# Mutating a minibinder against UPF0310 protein D5R96_00390

The target is UPF0310 protein D5R96_00390, from Methanomicrobiales.

Target sequence: MKYWFASSNRDNWEIIRQKNIWGIPKRNRSIIDRVTPGDAILIYLAQQKDGDEILPSAVAGAFEIVSEGYEDSAPLFVTPERMGDEVFPYRVRLKPIKIFKEPVEFKPLIPKLSFITNKTMWTGHIRVAMREIPEEDYHLFLNRG

Starting binder: MPKFEKFQEELIKEFGLTEGLQHVVLDNIERSAKFFKDKEKFRKFLKKLKEASEDIEEIFVGR

All structures, and all verdicts on whether a mutation helps, hurts or makes no difference, are computed rather than measured.

## Design 1

The starting binder is the first parent. What does Gly20Pro do in its helix 2, where the glycine only grazes the target's Gln47?

Result: Predicted binding is reduced, and the parent stays. The variant cannot be placed reliably on the target, so contacts do not explain the loss.

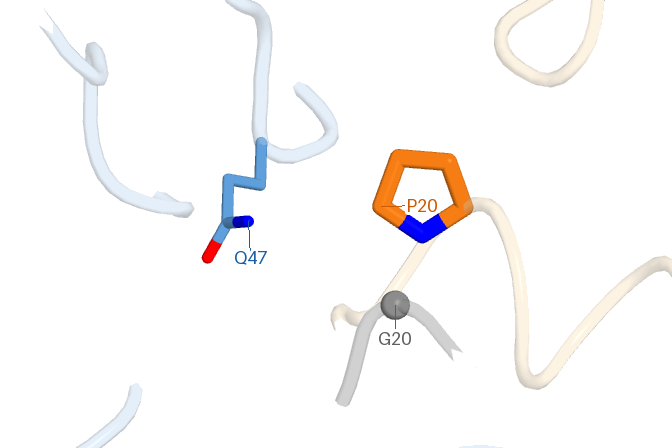
Gly20Pro beside target Gln47, with the old residue in gray, the new one in orange and the target's residues in blue. Here and below, any dashes link polar atoms that lie close in one sampled model; the text follows the consensus of the predictions, so the two can differ.

## Design 2

Binder Leu26, in helix 2, rests against the target's Met121. How does Leu26Thr fare?

Result: The mutation is predicted to be harmless, but it is not carried forward. The new contacts are uncertain. Threonine is smaller and more polar than leucine, though its methyl group may preserve some packing against methionine.

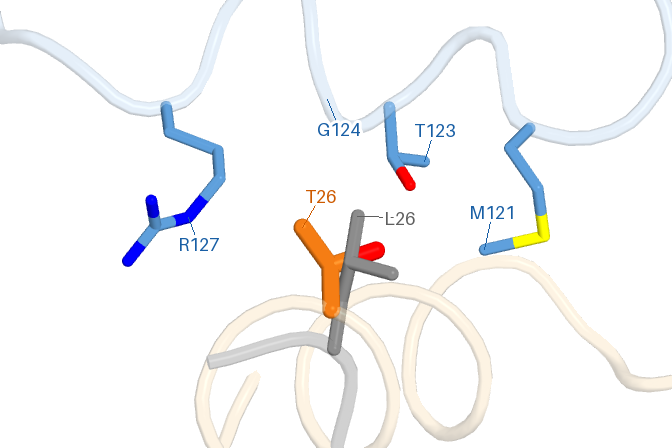
Leu26Thr with target Met121, Thr123, Gly124 and Arg127.

## Design 3

What happens with Glu19Leu and Asp27Pro, both in helix 2? Binder Glu19 lies against the target's Gln47 and Trp122, hydrogen-bonds to Ser57 and forms a salt bridge with Lys107. Binder Asp27 touches target Arg127 and pairs with its charge.

Result: The pair is expected to hurt and is dropped. No dependable structure emerges, but neither new residue can form a salt bridge, and proline may bend the helix at position 27. Either mutation could be responsible.

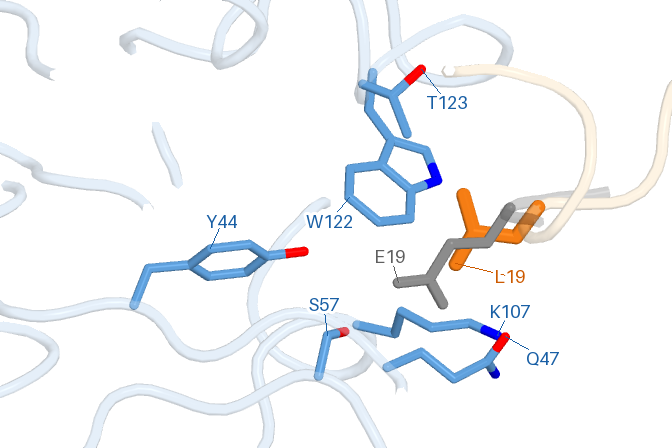
Glu19Leu overlaid on the parent's pose, with target Tyr44, Gln47, Ser57, Lys107 and Trp122.

## Design 4

Binder Ile59, in helix 4, touches target Lys49. The binder's last residue, Arg63, lies against the target's Ser7, Pro25, Phe88 and Ala129, and its backbone hydrogen-bonds to Asn9. What do Ile59Val and Arg63Glu do?

Result: Predicted binding is essentially unchanged, and the parent is retained. Val59 still reaches target Lys49, while Glu63 forms a salt bridge with target Arg27 and touches Met83. The tail may accommodate the reversed charge by finding new partners.

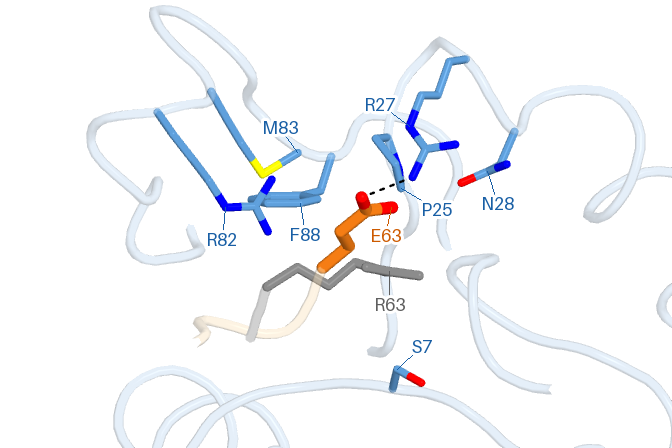
Arg63Glu among target Ser7, Pro25, Arg27, Arg82, Met83 and Phe88.

## Design 5

Binder Lys13, in helix 1, just brushes target Thr120, and Phe36, in helix 3, has no lasting contact with the target. What follows from Lys13Ser and Phe36Tyr?

Result: The modelled interface improves, and this design becomes the parent. Ser13 and Tyr36 engage the target no more than their predecessors, but other contacts shift. Binder Glu19 gains a hydrogen bond to target Tyr44 and packing against Thr123, while losing its salt bridge to Lys107. Binder Gln22 gains a hydrogen bond to the backbone of target Trp122. In the tail, Gly62 loses its bond to target Asn9, and Arg63 leaves target Ala129. The benefit may come indirectly from how helix 2 is seated, and neither mutation can be credited alone.

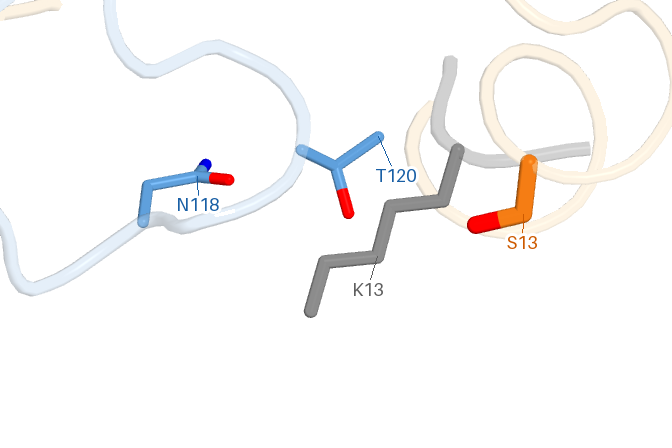
Lys13Ser near target Asn118 and Thr120.

## Design 6

In the new parent, Arg63 hydrogen-bonds through its backbone to target Asn9 and sits near the like charge of target Arg82. Does Arg63Ser make a difference?

Result: It is predicted to be harmful, so arginine stays. Serine removes a possible repulsion and could make the same backbone bond. With no trustworthy placement, the loss is unexplained.

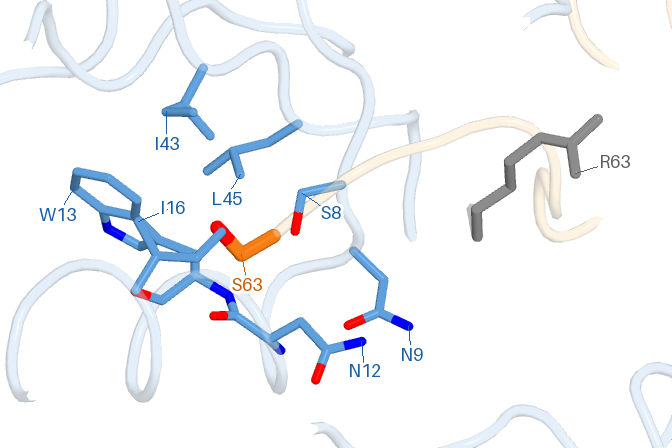
Arg63Ser overlaid on the parent's pose, with target Ser8, Asn9, Asn12 and Trp13.

## Design 7

Binder Gln22, in helix 2, hydrogen-bonds to the target backbone at Thr120, Trp122 and Thr123 and to the Thr123 side chain, while nestling against Met121 and Thr123. Val61, in the binder's tail, has no persistent contact. What do Gln22Thr and Val61Asn do together?

Result: The modelled interface deteriorates sharply, and neither is kept. The new arrangement is uncertain. Threonine is probably too short to reproduce glutamine's hydrogen bonds, although Val61Asn may also contribute.

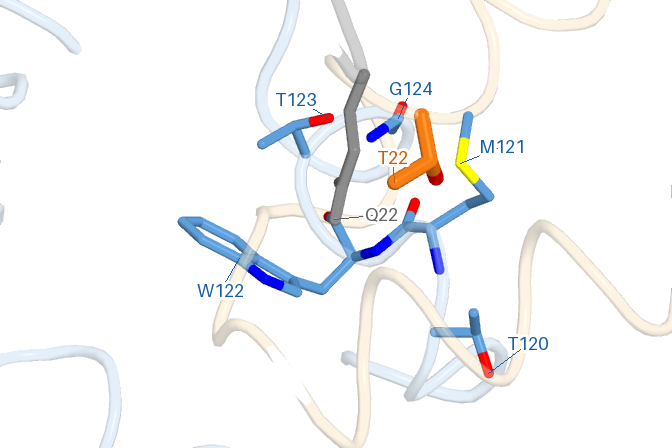
Gln22Thr overlaid on the parent's pose, beside target Thr120 through Gly124.

## Design 8

In helix 2 of the parent, Leu26 lies against the target's Met121, Thr123 and Arg127, and Asp27 forms a salt bridge with that arginine. How do Leu26Lys and Asp27Asn fare?

Result: Predicted binding is greatly reduced, and the parent stands. The model gives no reliable complex. Adding a positive charge and removing a negative one beside target Arg127 is plausibly unfavorable, but this design cannot separate the two effects.

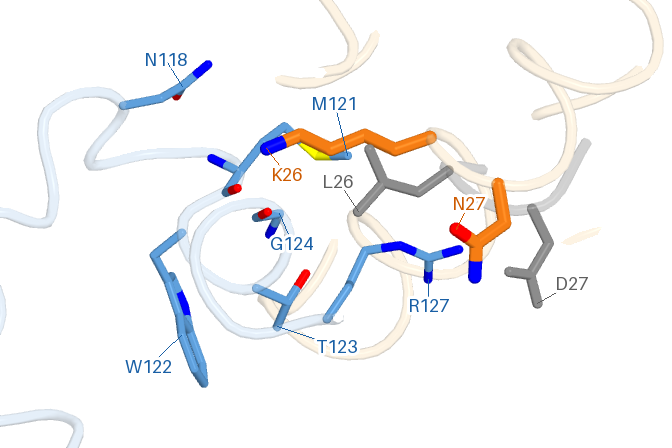
Leu26Lys and Asp27Asn overlaid on the parent's pose, with target Met121, Thr123 and Arg127.

## Design 9

Met1, in the binder's opening loop, leans on the target's Gly124 and His125. What is the effect of Met1Pro?

Result: This mutation is expected to hurt badly and is discarded. Its contacts cannot be established, but proline's short, rigid ring may fail to cover the surface that flexible methionine reaches.

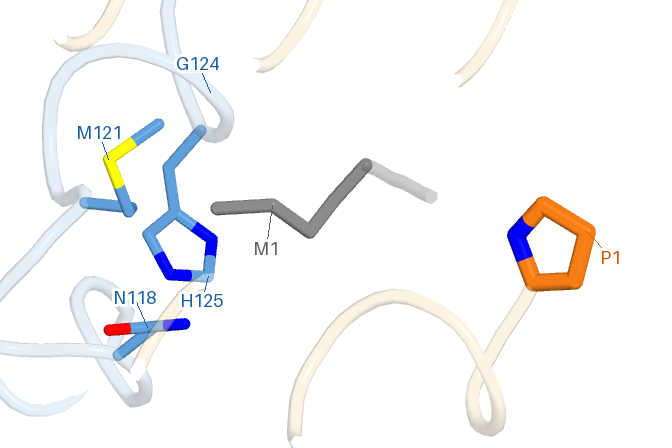
Met1Pro overlaid on the parent's pose, with target Asn118, Met121, Gly124 and His125.

## Design 10

Binder Arg63 has a backbone bond to target Asn9 and lies close to target Arg82. What about Arg63Met, which offers a long side chain without the charge?

Result: Predicted binding falls steeply, and Arg63 is retained. No firm structure is available to explain why. As with serine, removing the positive charge near target Arg82 brings no net benefit.

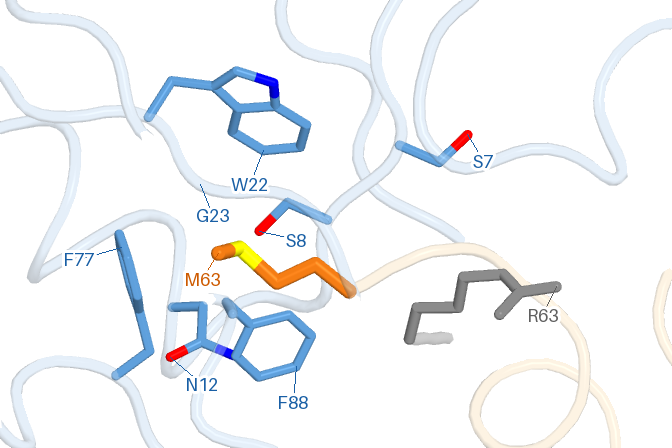
Arg63Met with target Ser7, Ser8, Asn12, Trp22, Phe77 and Phe88.

## Design 11

Binder Gln22 is hydrogen-bonded to the target's Thr120, Trp122 and Thr123, whereas Glu58, in helix 4, has no consistent target partner. What comes of Gln22Val with Glu58Asn?

Result: The combination is predicted to be very harmful and is not adopted. The binder's position is unresolved. Valine's side chain cannot hydrogen-bond, which is a likely cost, but the share due to Glu58Asn is unknown.

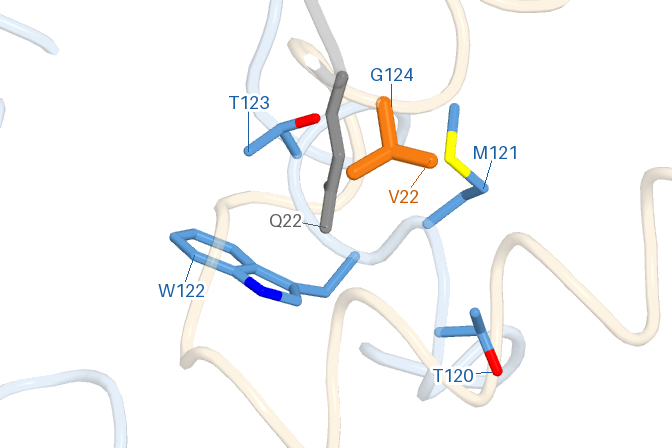
Gln22Val overlaid on the parent's pose, beside target Thr120 through Gly124.

## Design 12

What does Gln22Tyr do alone, putting an aromatic ring and a hydroxyl where the binder's amide meets target Thr120 through Thr123?

Result: The modelled interface deteriorates severely, so glutamine remains. Although tyrosine's contacts are uncertain, this design ties the loss to position 22. A bulky ring probably cannot stand in for an amide that both donates and accepts hydrogen bonds close to the target backbone.

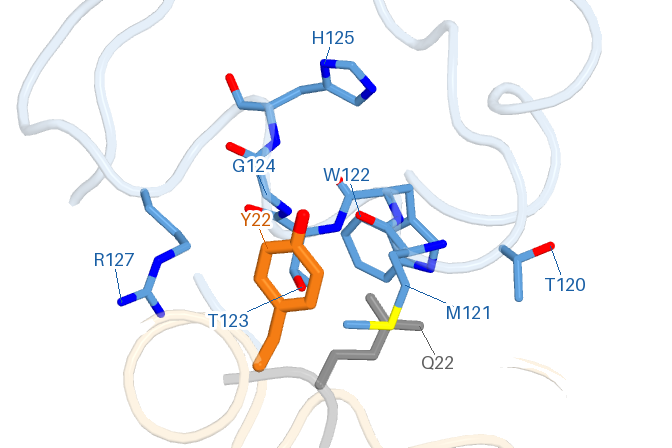
Gln22Tyr overlaid on the parent's pose, with target Thr120 through His125 and Arg127.

## Design 13

How does Leu26Lys fare by itself, replacing the leucine that touches target Met121, Thr123 and Arg127 while binder Asp27 stays intact?

Result: Predicted binding is greatly reduced, with no dependable placement, and the mutation is dropped. Lysine is thus enough for a large loss without the Asp27Asn of design 8. Since threonine is tolerated in the starting binder, the likely problem is a positive charge against target Met121 and next to Arg127.

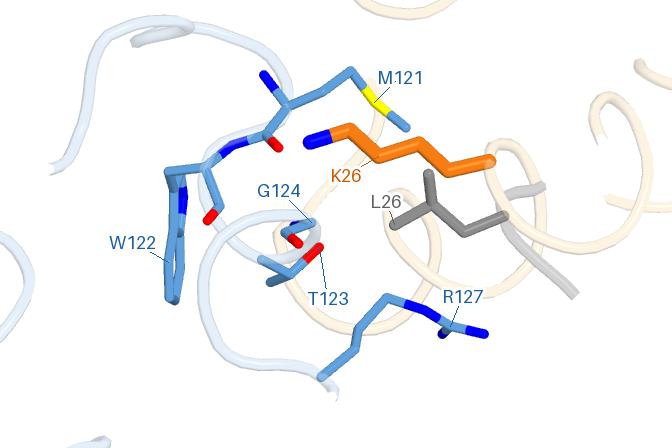
Leu26Lys overlaid on the parent's pose, with target Met121, Thr123 and Arg127.

## Design 14

Glu58, in the binder's helix 4, makes no sustained contact with the target. Does Glu58Asp, which keeps the charge on a shorter side chain, matter?

Result: It is expected to hurt a great deal and is left behind. The parent's contacts do not explain this, and the variant's are uncertain. Aspartate's shorter reach or weaker preference for helices might be involved. This sensitivity also cautions against blaming design 11 wholly on position 22.

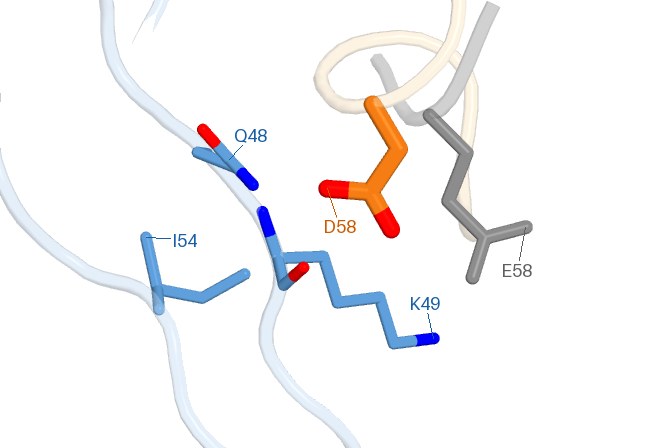
Glu58Asp overlaid on the parent's pose, with target Gln48, Lys49 and Ile54.

## Design 15

Phe4, in the binder's opening loop, presses against target Met121. At the other end, Arg63 bonds through its backbone to target Asn9. What happens with Phe4Gln and Arg63Ile?

Result: The modelled interface deteriorates, and the parent carries on. The variant has no well-defined position. Losing aromatic packing against methionine could matter, but uncharged replacements at position 63 also hurt alone, so the cause cannot be assigned.

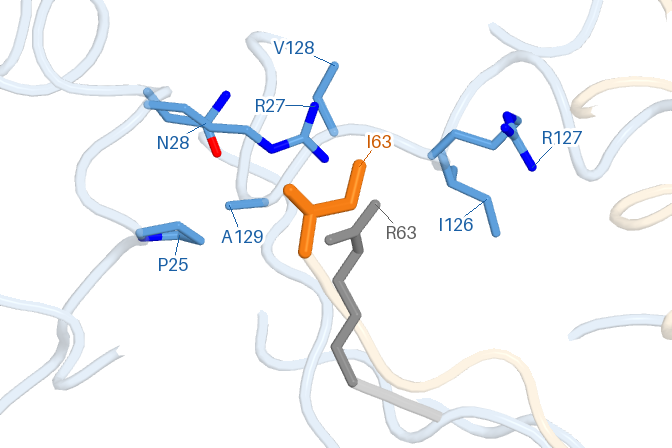
Arg63Ile overlaid on the parent's pose, with target Pro25, Arg27, Arg127 and Ala129.

## Design 16

Gln22Asn shortens the binder side chain that bonds to target Thr120, Trp122 and Thr123. Glu58Pro replaces a helix 4 residue with no regular target contact. What is their joint effect?

Result: Together they are predicted to be very harmful, and both are discarded. No reliable contacts can be read. Asparagine's amide may fall short of its partners, and proline may disturb helix 4. Either could account for the loss.

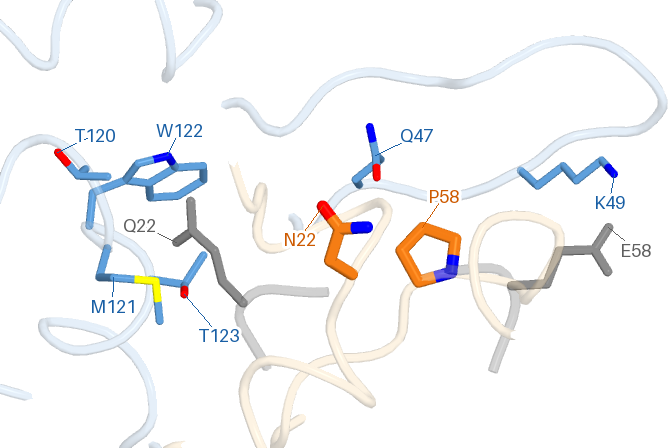
Gln22Asn and Glu58Pro overlaid on the parent's pose, with target Gln47, Lys49 and Thr120 through Thr123.

## Design 17

In the present parent, which carries Ser13 and Tyr36, Gly20 of helix 2 has no stable contact with the target. What does Gly20Pro do here?

Result: Predicted binding is greatly improved, and this design becomes the parent. Pro20 settles against target Gln47. Its neighbor Glu19 gains packing against the target's Tyr44 and Ala46 and a hydrogen bond to the Gln47 backbone.

Proline often suits the first turn of a helix, and here it may steady Glu19 while adding contact surface. Yet the same mutation hurts in design 1. The two parents differ only by Lys13Ser and Phe36Tyr, so the benefit appears to depend on one or both, perhaps through the seating of helix 2.

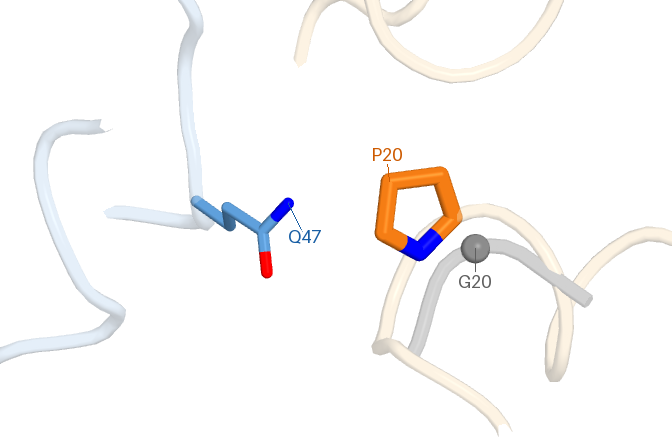
Gly20Pro beside target Gln47.

## Design 18

Binder Thr18, in the loop before helix 2, skims target Gln47, and Lys34, in helix 3, has no enduring target contact. What do Thr18Ser and Lys34Ser bring?

Result: The pair is expected to help, and both are kept. Ser18 still makes only glancing contact and Ser34 has no target partner, but binder His23 gains a hydrogen bond to target Arg127. A small adjustment of helix 2 is a possible reason, with neither mutation singled out.

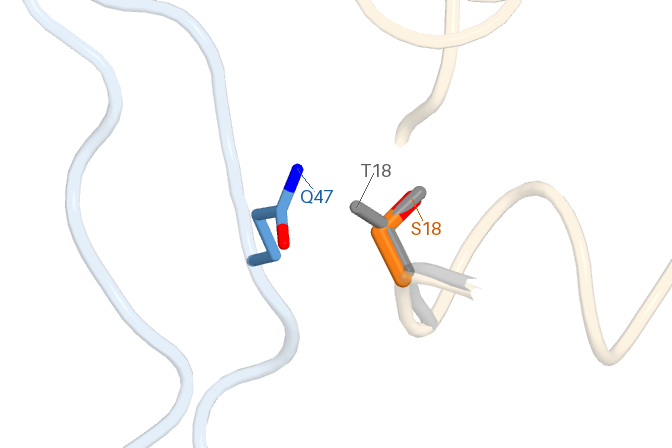
Thr18Ser near target Gln47.

## The best design

Design 18 ranks best overall, with predicted binding far better than that of the starting binder and a confidently modelled interface. It carries Lys13Ser, Thr18Ser, Gly20Pro, Lys34Ser and Phe36Tyr.

Final sequence: MPKFEKFQEELISEFGLSEPLQHVVLDNIERSASFYKDKEKFRKFLKKLKEASEDIEEIFVGR

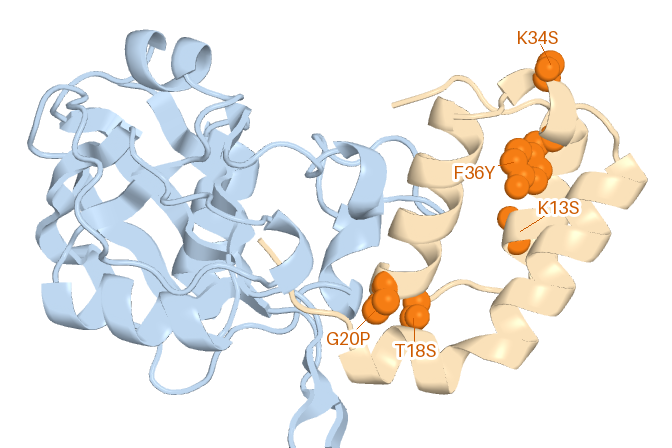
The final complex, with the target in pale blue, the binder in pale orange and the side chains that differ from the start as orange spheres.

## What does this target want from a binder?

The predictions favor an interface carried by binder helix 2. Position 22 prefers glutamine, whose amide reaches the target backbone at Thr120, Trp122 and Thr123. Every design replacing it fares far worse, although only tyrosine is tested alone. Binder Glu19 hydrogen-bonds to target Tyr44 and Gln47, and proline is favored at position 20 when Ser13 and Tyr36 are present.

Around target Met121, the final model places the binder's nonpolar Phe4, Ile12, Val25 and Leu26, while Met1 covers target Gly124 and His125. Target Arg127 is met by acidic and polar binder residues: Asp27 and Glu30 form salt bridges, and His23 offers a hydrogen bond.

Near the binder's end, the predictions favor keeping Glu58, which pairs with target Lys49 in the final model, and Arg63, in a tail whose backbone bonds to target Asn9 and Arg82. Glutamate at position 63 is tolerated alongside Ile59Val in the starting binder, whereas every design with an uncharged residue there fares worse.

The changes to avoid are lysine at position 26, proline at position 1, aspartate at position 58, replacement of Gln22, and the combination of Glu19Leu with Asp27Pro. Residues with little direct contact can still change predicted binding, so each mutation needs to be judged in the sequence that will carry it.